Interviewer: How does a small helical protein grip a surface where oily and aromatic side chains lie among charged ones? That is the problem posed by this site on bacterial NADH dehydrogenase subunit E.

The target sequence is MSDRSQLIETGKPFAFDAQRDAEFERLAKRYPTRESLILPSLWLVQEQEGWISAEAMAYIADRIGTFASMVYEAATFYTMYNLQPKGKYHICVCRTLSCYLLGKQEIVDYLQQELGIKPGDVSADGEFSLEEVECLGHCGTAPVVQVNGEFYENMNVDKLKELLATLK

The starting 78-residue minibinder is QSQKELLEEILAFARKARDELKNNPAYARFAKLFYETAKFILENFDDYDEDEIDYILSKVLIPQAAQFRRILRRLARQ

Co-folded model of the target and the binder:
Amino acid sequence: MSDRSQLIETGKPFAFDAQRDAEFERLAKRYPTRESLILPSLWLVQEQEGWISAEAMAYIADRIGTFASMVYEAATFYTMYNLQPKGKYHICVCRTLSCYLLGKQEIVDYLQQELGIKPGDVSADGEFSLEEVECLGHCGTAPVVQVNGEFYENMNVDKLKELLATLK
Amino acid sequence: QSQKELLEEILAFARKARDELKNNPAYARFAKLFYETAKFILENFDDYDEDEIDYILSKVLIPQAAQFRRILRRLARQ
């Protein structure tokens, strides 16, 4: 089930900002056990950073008084947590057969060249990240690209250039 | 459907997940925690305002329910 290979160490300590620290203290009064705080605490990290580092997991464990391994197990058990760094704009490109046949690779190639990243990476300026994903549920309008949860259908490189221009 | 009714449905499912997974070492602890959290929130429902319940449902309980639904479906196919 859990796979420790998903832990990413940044080499930098994590701490909640003032807003999240206040919310953590409020939540701590509302939940029945220390371990019940793990999931809401992981969400606070994700709201602050966009993803969850190994240092953030250790910080959460210390704040709630539990083992880092318990926080790691929860973070990898539940699929809603991002354990890989994300850019300000997270771009998902569909890799289903219909998207592949309709030219998704040209979209991925352009993004890699223009943003200087590979799938799984975050650009050096932190603005973009790229991921190839399984079916997004829009196969009739392939190729499909998603940016921070917004769907863009019938994509090609020209439309992608226009889309990227609107994000800046 | 009201927030309380949704919590009652989630609790019923969480109880099922706890009972079905209690002897599975990979899932038992998480299923028990899911159940205990849902139970506590529902028993103290009137102590939370609408925004607090919306947060708990959207960020905690609904994602847990979805994950355990997938787990139970996968185990049923084995």

Designer: It has to cover the oily patches while accommodating the charges. Here the binder's second and third helices span the site, from target Arg30 and Tyr31, across Leu39 and Pro40, to Glu73, Phe77 and Tyr78. All structures here are modeled, and every statement about binding is a prediction drawn from a computed interface score.

Interviewer: What happens with Tyr48→Gln, in a binder loop?

Designer: It scores below the starting design. Tyr48 lies against target Arg30 and hydrogen-bonds to its backbone, whereas glutamine finds no lasting partner. The pose shifts, making some new contacts but losing others with target Leu27, Arg30 and Pro40. The ring may help hold this edge in register.

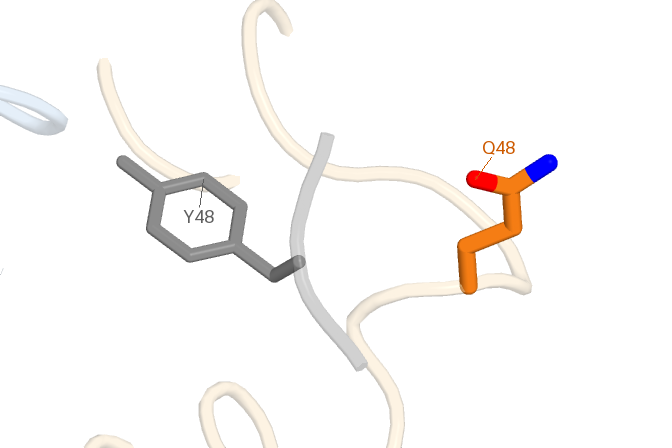
Tyr48→Gln, with the old binder laid onto the new pose, the old side chain gray and the new orange; target residues, blue in these close-ups, are too distant to appear. Throughout, dashed lines are the polar contacts of just the one model drawn; some don't hold up in repeat predictions, and the text doesn't count them.

Interviewer: And Ala66→Arg, in the third helix?

Designer: Predicted affinity is essentially unchanged. Neither side chain engages the target steadily, so the added charge has no evident partner. Alanine stays.

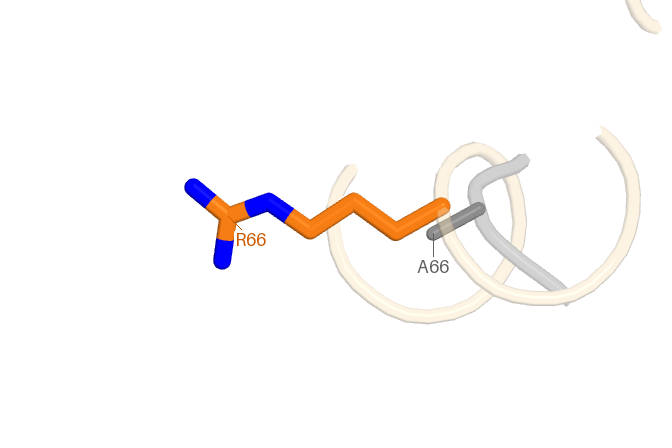
Ala66→Arg, with no target residue near enough to draw.

Interviewer: What about Arg29→Tyr + Glu52→Arg + Gln67→Glu?

Designer: That is far inferior by the score, and the model cannot place the binder reliably. Originally, Arg29 forms a salt bridge with target Glu73, Glu52 pairs with target Arg26 and Arg30, and Gln67 hydrogen-bonds to the backbone of target Phe77. Putting arginine opposite arginines could cause repulsion, but the three effects cannot be separated.

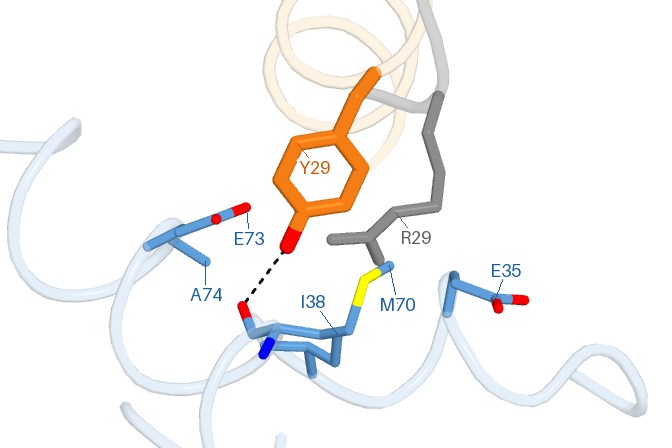
Arg29→Tyr beside target Glu35, Met70, Glu73 and Ala74.

Interviewer: How does Phe30→Ile fare, in the second helix?

Designer: It is predicted to bind worse, with an uncertain pose. Phe30 rests on target Glu73, Ala74 and Phe77. Isoleucine is also hydrophobic, but its shorter, branched shape probably cannot cover the same surface as a flat ring.

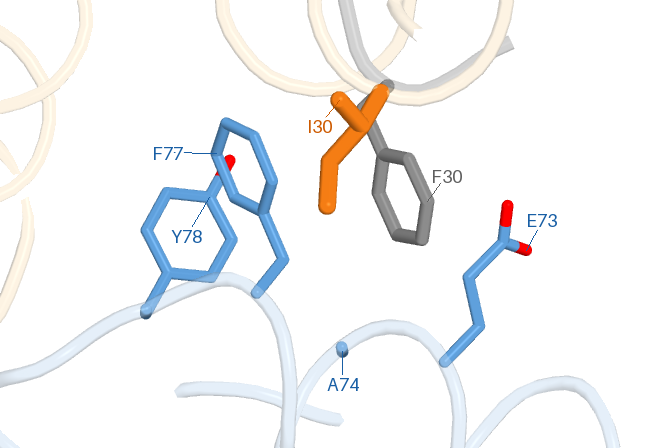
Phe30→Ile with target Glu73, Ala74, Phe77 and Tyr78.

Interviewer: Next door, what does Arg29→Trp do?

Designer: Predicted affinity is lower. Tryptophan settles against target Met70 and Ala74, but the salt bridge to target Glu73 disappears. The new packing apparently does not repay the loss of that charge pair.

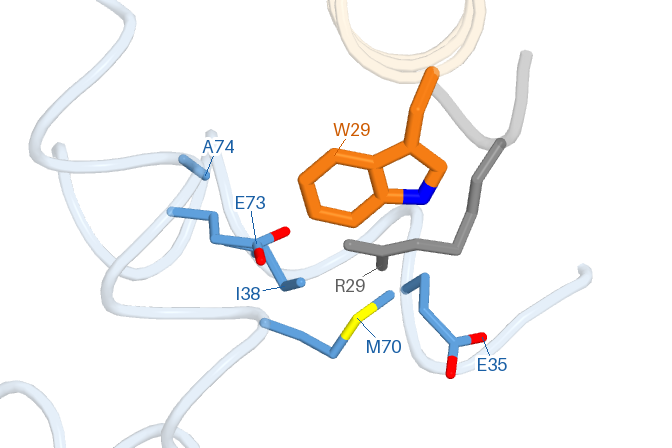
Arg29→Trp near target Met70, Glu73 and Ala74.

Interviewer: Take Leu33→Tyr + Glu52→Ser + Lys59→Val.

Designer: Together they score below the running best, still the starting design. Leu33 sits against target Glu35 and Ser36, while tyrosine only grazes target Glu35 and Met70. Ser52 hydrogen-bonds to target Arg26 but cannot replace two salt bridges. Val59 keeps lysine's contact with target Trp43. Looser packing and lost charge pairing are both plausible causes.

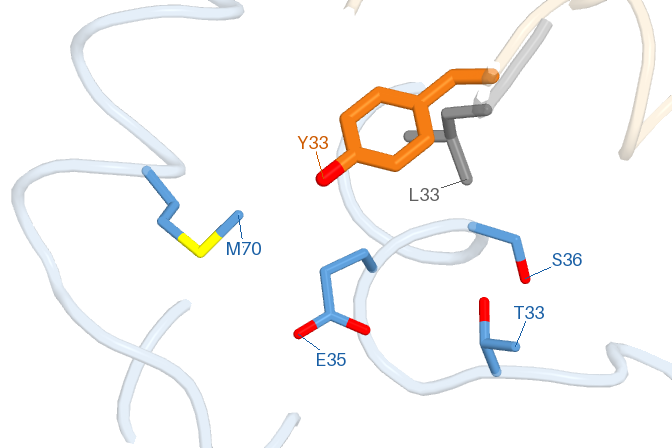
Leu33→Tyr among target Thr33, Glu35, Ser36 and Met70.

Interviewer: What comes of Val60→Ile, in the third helix?

Designer: This step is superior by the score and becomes the running best. Both residues contact target Leu39 and Pro40, and binder Phe68 now also reaches target Tyr78. Isoleucine keeps valine's branching and adds one carbon, which likely fills this oily patch more snugly.

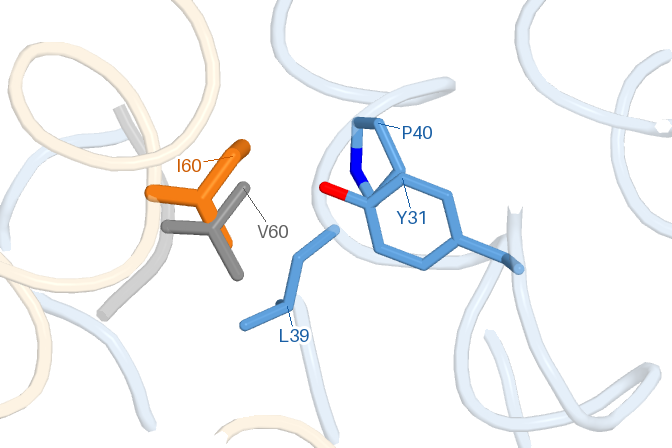
Val60→Ile with target Tyr31, Leu39 and Pro40.

Interviewer: With Ile60 in place, what about Asp47→Glu?

Designer: It scores level with the running best, so aspartate remains. Either residue makes a backbone hydrogen bond with target Arg30, which may explain why length matters little. Binder Ile41 gains contact with target Tyr31, and binder Gln67 bonds to the backbone of target Thr79, without a net predicted benefit.

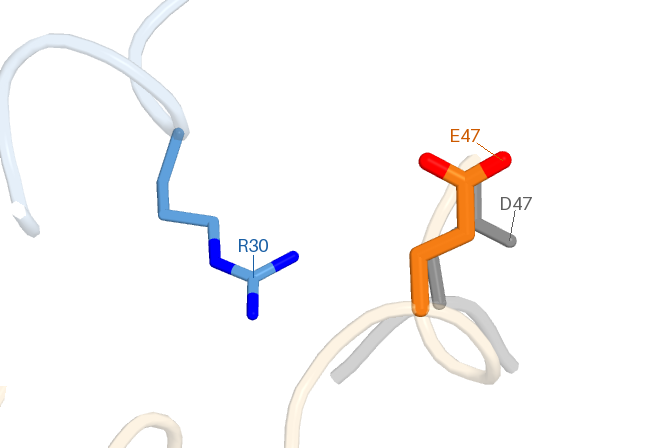
Asp47→Glu beside target Arg30.

Interviewer: And Phe68→Asn?

Designer: The variant is predicted to bind worse. Phe68, in the third helix, meets the rings of target Phe77 and Tyr78, while the small, polar asparagine holds on to neither. Hydrogen bonds from binder Gln64 to target Tyr78 and binder Arg70 to target Thr79 vanish too, suggesting that the ring steadies its polar neighbors.

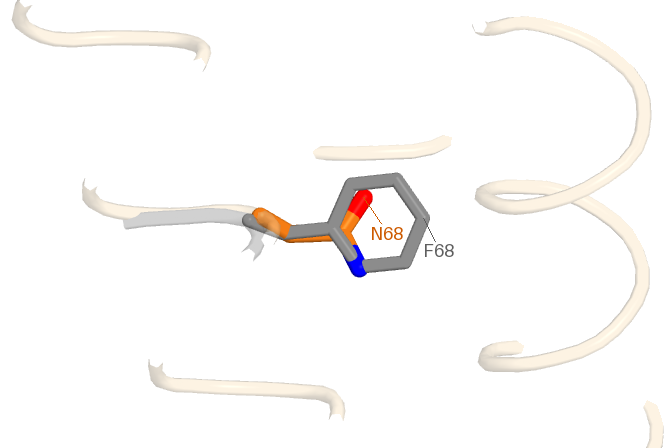
Phe68→Asn, with the old binder laid onto the new pose and no target residue within drawing range.

Interviewer: What is the result of Phe30→Trp + Tyr55→His + Gln64→Tyr?

Designer: Predicted affinity is much lower. Trp30 retains phenylalanine's partners and adds a backbone hydrogen bond with target Tyr78. His55 loses tyrosine's contact with target Leu27 and only skims target Trp43 and Glu47. Tyr64 reaches target Met80 and hydrogen-bonds to target Tyr81 instead of Tyr78. Despite gains elsewhere, binder Ile60 leaves target Leu39 and binder Gln67 leaves target Tyr78. The larger rings may disturb the fit, though no substitution can be singled out.

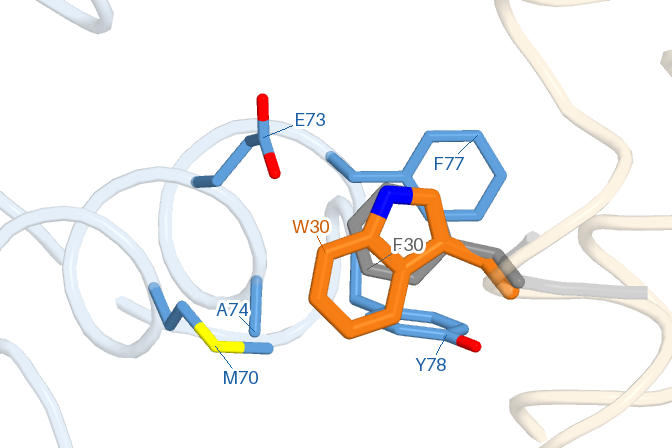
Phe30→Trp with target Glu73, Ala74, Phe77 and Tyr78.

Interviewer: Consider Phe40→Tyr + Asp47→Gly + Phe68→Ile.

Designer: That combination is inferior by the score. Tyr40, in the second helix, covers target Pro32 as phenylalanine does. Gly47 loses the hydrogen bond with target Arg30, and Ile68 gives up target Phe77 and just brushes Tyr78. The thinner packing at 68 echoes the asparagine result, although glycine could also loosen its helix.

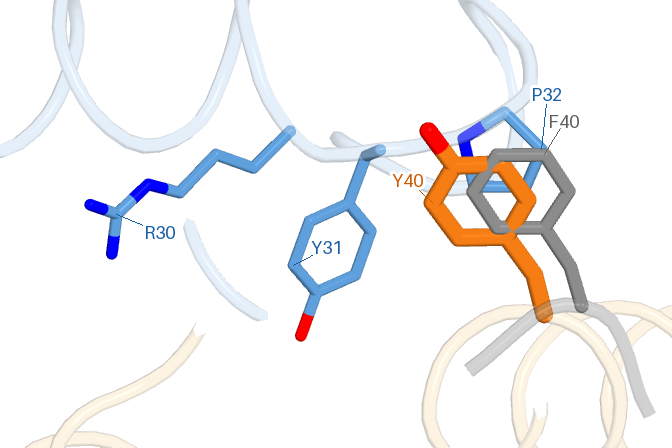
Phe40→Tyr near target Arg30, Tyr31 and Pro32.

Interviewer: How about Lys59→Tyr alone?

Designer: It scores below the running best. Both side chains lie on target Trp43, and binder Phe40 gains contact with target Tyr31, so the contacts do not explain the drop. Lysine's positive charge might suit the tryptophan ring or nearby target Glu47, but that is conjecture.

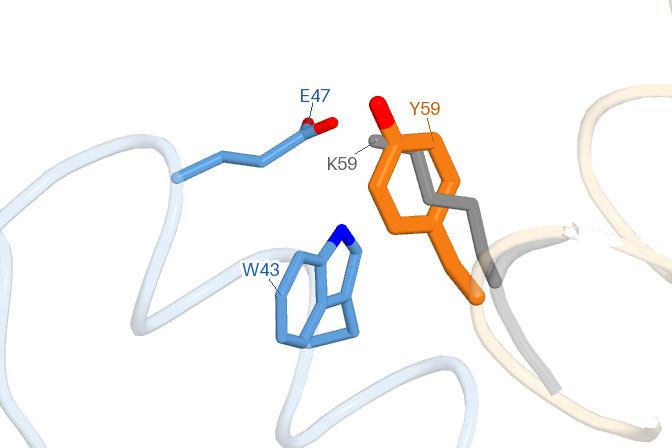
Lys59→Tyr with target Trp43 and Glu47.

Interviewer: What follows from Phe30→Ile + Asp47→Glu + Glu52→Gln?

Designer: The design is predicted to bind far worse, and no dependable pose emerges. Alone, Ile30 scores poorly and Glu47 makes little difference. Gln52 also removes the charge that pairs with target Arg26 and Arg30, so weakening two separate parts of the interface may compound the damage.

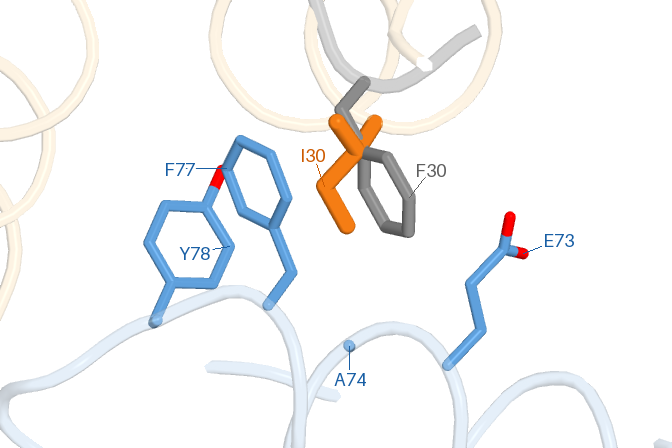
Phe30→Ile alongside target Glu73, Ala74, Phe77 and Tyr78.

Interviewer: And Tyr55→Phe, in the third helix?

Designer: Predicted affinity is higher, and Phe55 joins Ile60 in the running best. The ring keeps its contacts with target Leu27 and Trp43 and now touches target Pro40. Without a hydroxyl to accommodate, it can presumably settle more closely among these nonpolar residues. That also fits the weak contact made by the more polar histidine.

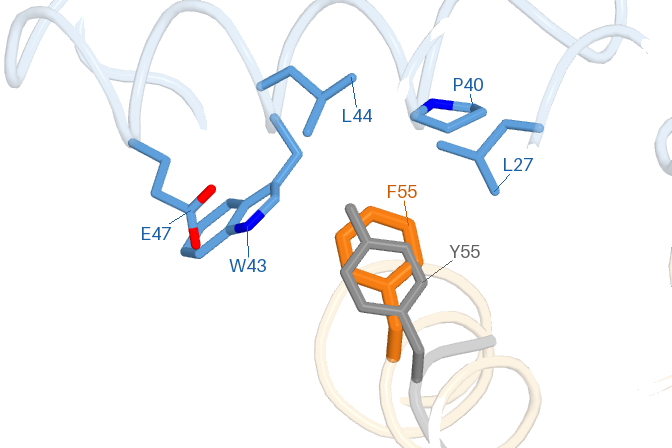
Tyr55→Phe among target Leu27, Pro40, Trp43 and Leu44.

Interviewer: What does Phe13→Val + Ala66→Arg + Gln67→Asp give?

Designer: It scores above the running best, and all three substitutions carry forward. Position 13, in the first helix, has no stable target contact either way. Arg66, neutral when tried alone earlier, lightly touches target Thr79 and Met80. Asp67 trades glutamine's bond to the target Phe77 backbone for one to the Thr79 backbone, keeps its other bond to Thr79, and packs against both Tyr78 and Thr79.

Elsewhere, binder Ile41 gains target Tyr31, while binder Phe30 loses target Tyr78 and binder Arg70 loses its bond to target Thr79. A short carboxylate may suit this loop's hydrogen-bond donors, but nothing isolates its contribution.

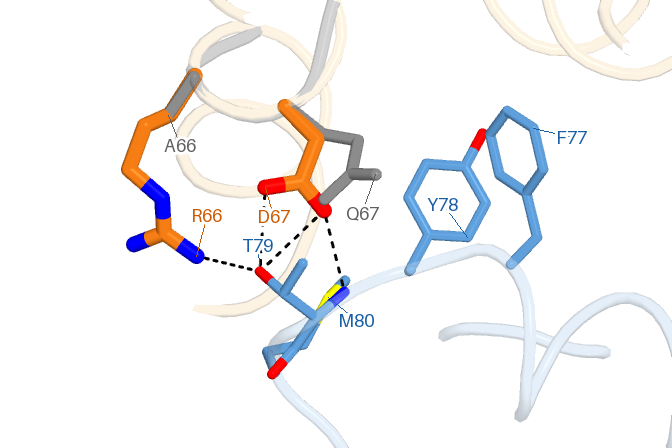
Gln67→Asp and Ala66→Arg beside target Phe77, Tyr78, Thr79 and Met80.

Interviewer: What happens with Glu52→Asp?

Designer: The two are about equal by the score, so glutamate stays. In the running best, Glu52 packs and pairs with target Arg30. Aspartate forms salt bridges with both target Arg26 and Arg30 but drops that packing, and binder Ile41 loses target Tyr31. Negative charge seems more important here than length.

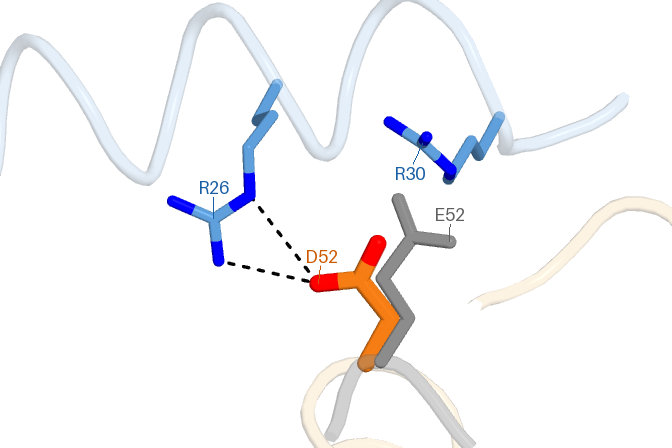
Glu52→Asp facing target Arg26 and Arg30.

Interviewer: How does Phe30→Val + Thr37→His + Ile60→Phe compare?

Designer: It scores far below the running best, and its placement is too uncertain to read contacts from. Valine removes the ring at 30, histidine enlarges a threonine tucked against target Tyr31 and Ser36, and phenylalanine may overfill the space by target Leu39 and Pro40. Any of these could contribute.

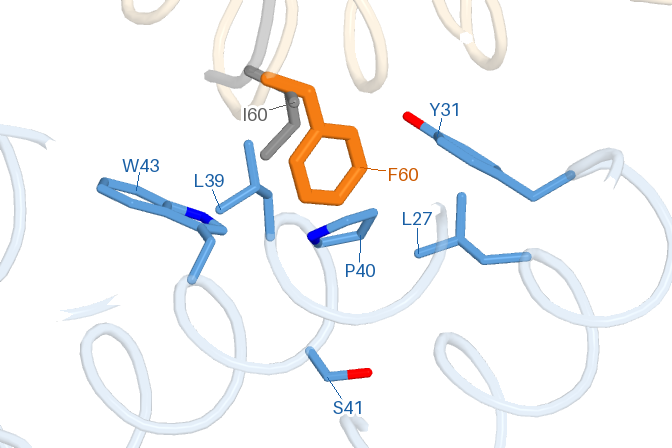
Ile60→Phe, laid onto the earlier design's pose, near target Leu27, Tyr31, Leu39, Pro40 and Trp43.

Interviewer: And Arg29→Phe + Gln64→Asn + Ile71→Leu?

Designer: Predicted affinity is much lower. Phe29 touches target Met70 but, like tryptophan, forfeits the salt bridge to target Glu73. Asn64 still touches target Tyr78, yet loses the hydrogen bond to it and the contact with target Leu39. Leu71 no longer holds target Phe77. Binder Phe30 regains target Tyr78, but binder Thr37, Ile41 and Asp67 each lose a contact, so the cost may be widely shared.

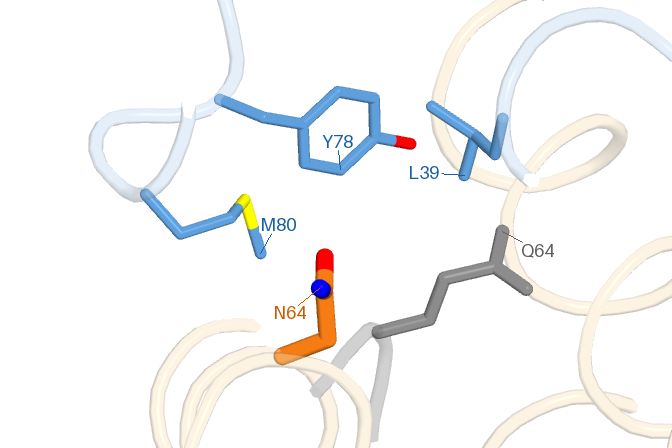
Gln64→Asn with target Leu39, Tyr78 and Met80.

Interviewer: Which design comes out best overall?

Designer: The one carrying Phe13→Val + Tyr55→Phe + Val60→Ile + Ala66→Arg + Gln67→Asp. It is predicted to bind far better than the start, and its interface is modeled with confidence.

Its sequence is QSQKELLEEILAVARKARDELKNNPAYARFAKLFYETAKFILENFDDYDEDEIDFILSKILIPQARDFRRILRRLARQ

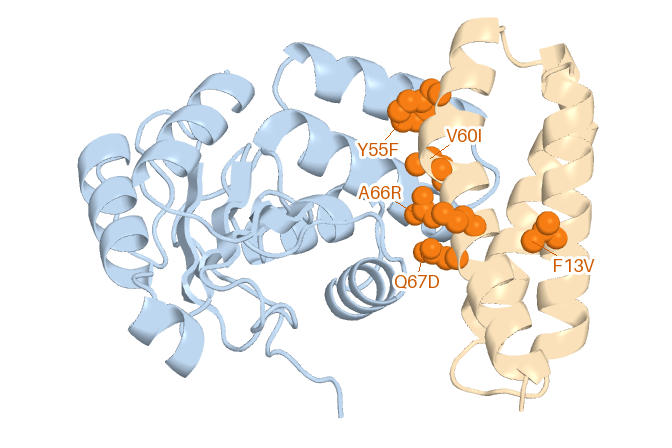
The whole final complex, with the target pale blue, the binder pale orange and side chains that differ from the start as orange spheres.

Interviewer: So what does this target want from a binder?

Designer: The predictions favor closely fitted nonpolar side chains: binder Phe55 and Ile60 over target Leu27, Leu39, Pro40 and Trp43, and binder Phe30 and Phe68 around target Phe77 and Tyr78. Around these, they favor binder Arg29 opposite target Glu73, an acid at binder position 52 and Tyr48 against target Arg30, and binder Lys59 on target Trp43. Binder Gln64 and Asp67 supply hydrogen bonds to target Tyr78 and Thr79, though the evidence for them comes from combined substitutions.

They disfavor replacing the rings at binder positions 30, 48 and 68 with smaller side chains, exchanging Arg29 or Lys59 for aromatics, and probably removing the negative charge at 52. Added bulk or extra contacts alone do not raise predicted affinity here, and the clearest single gains come from small refinements of packing that is already in place.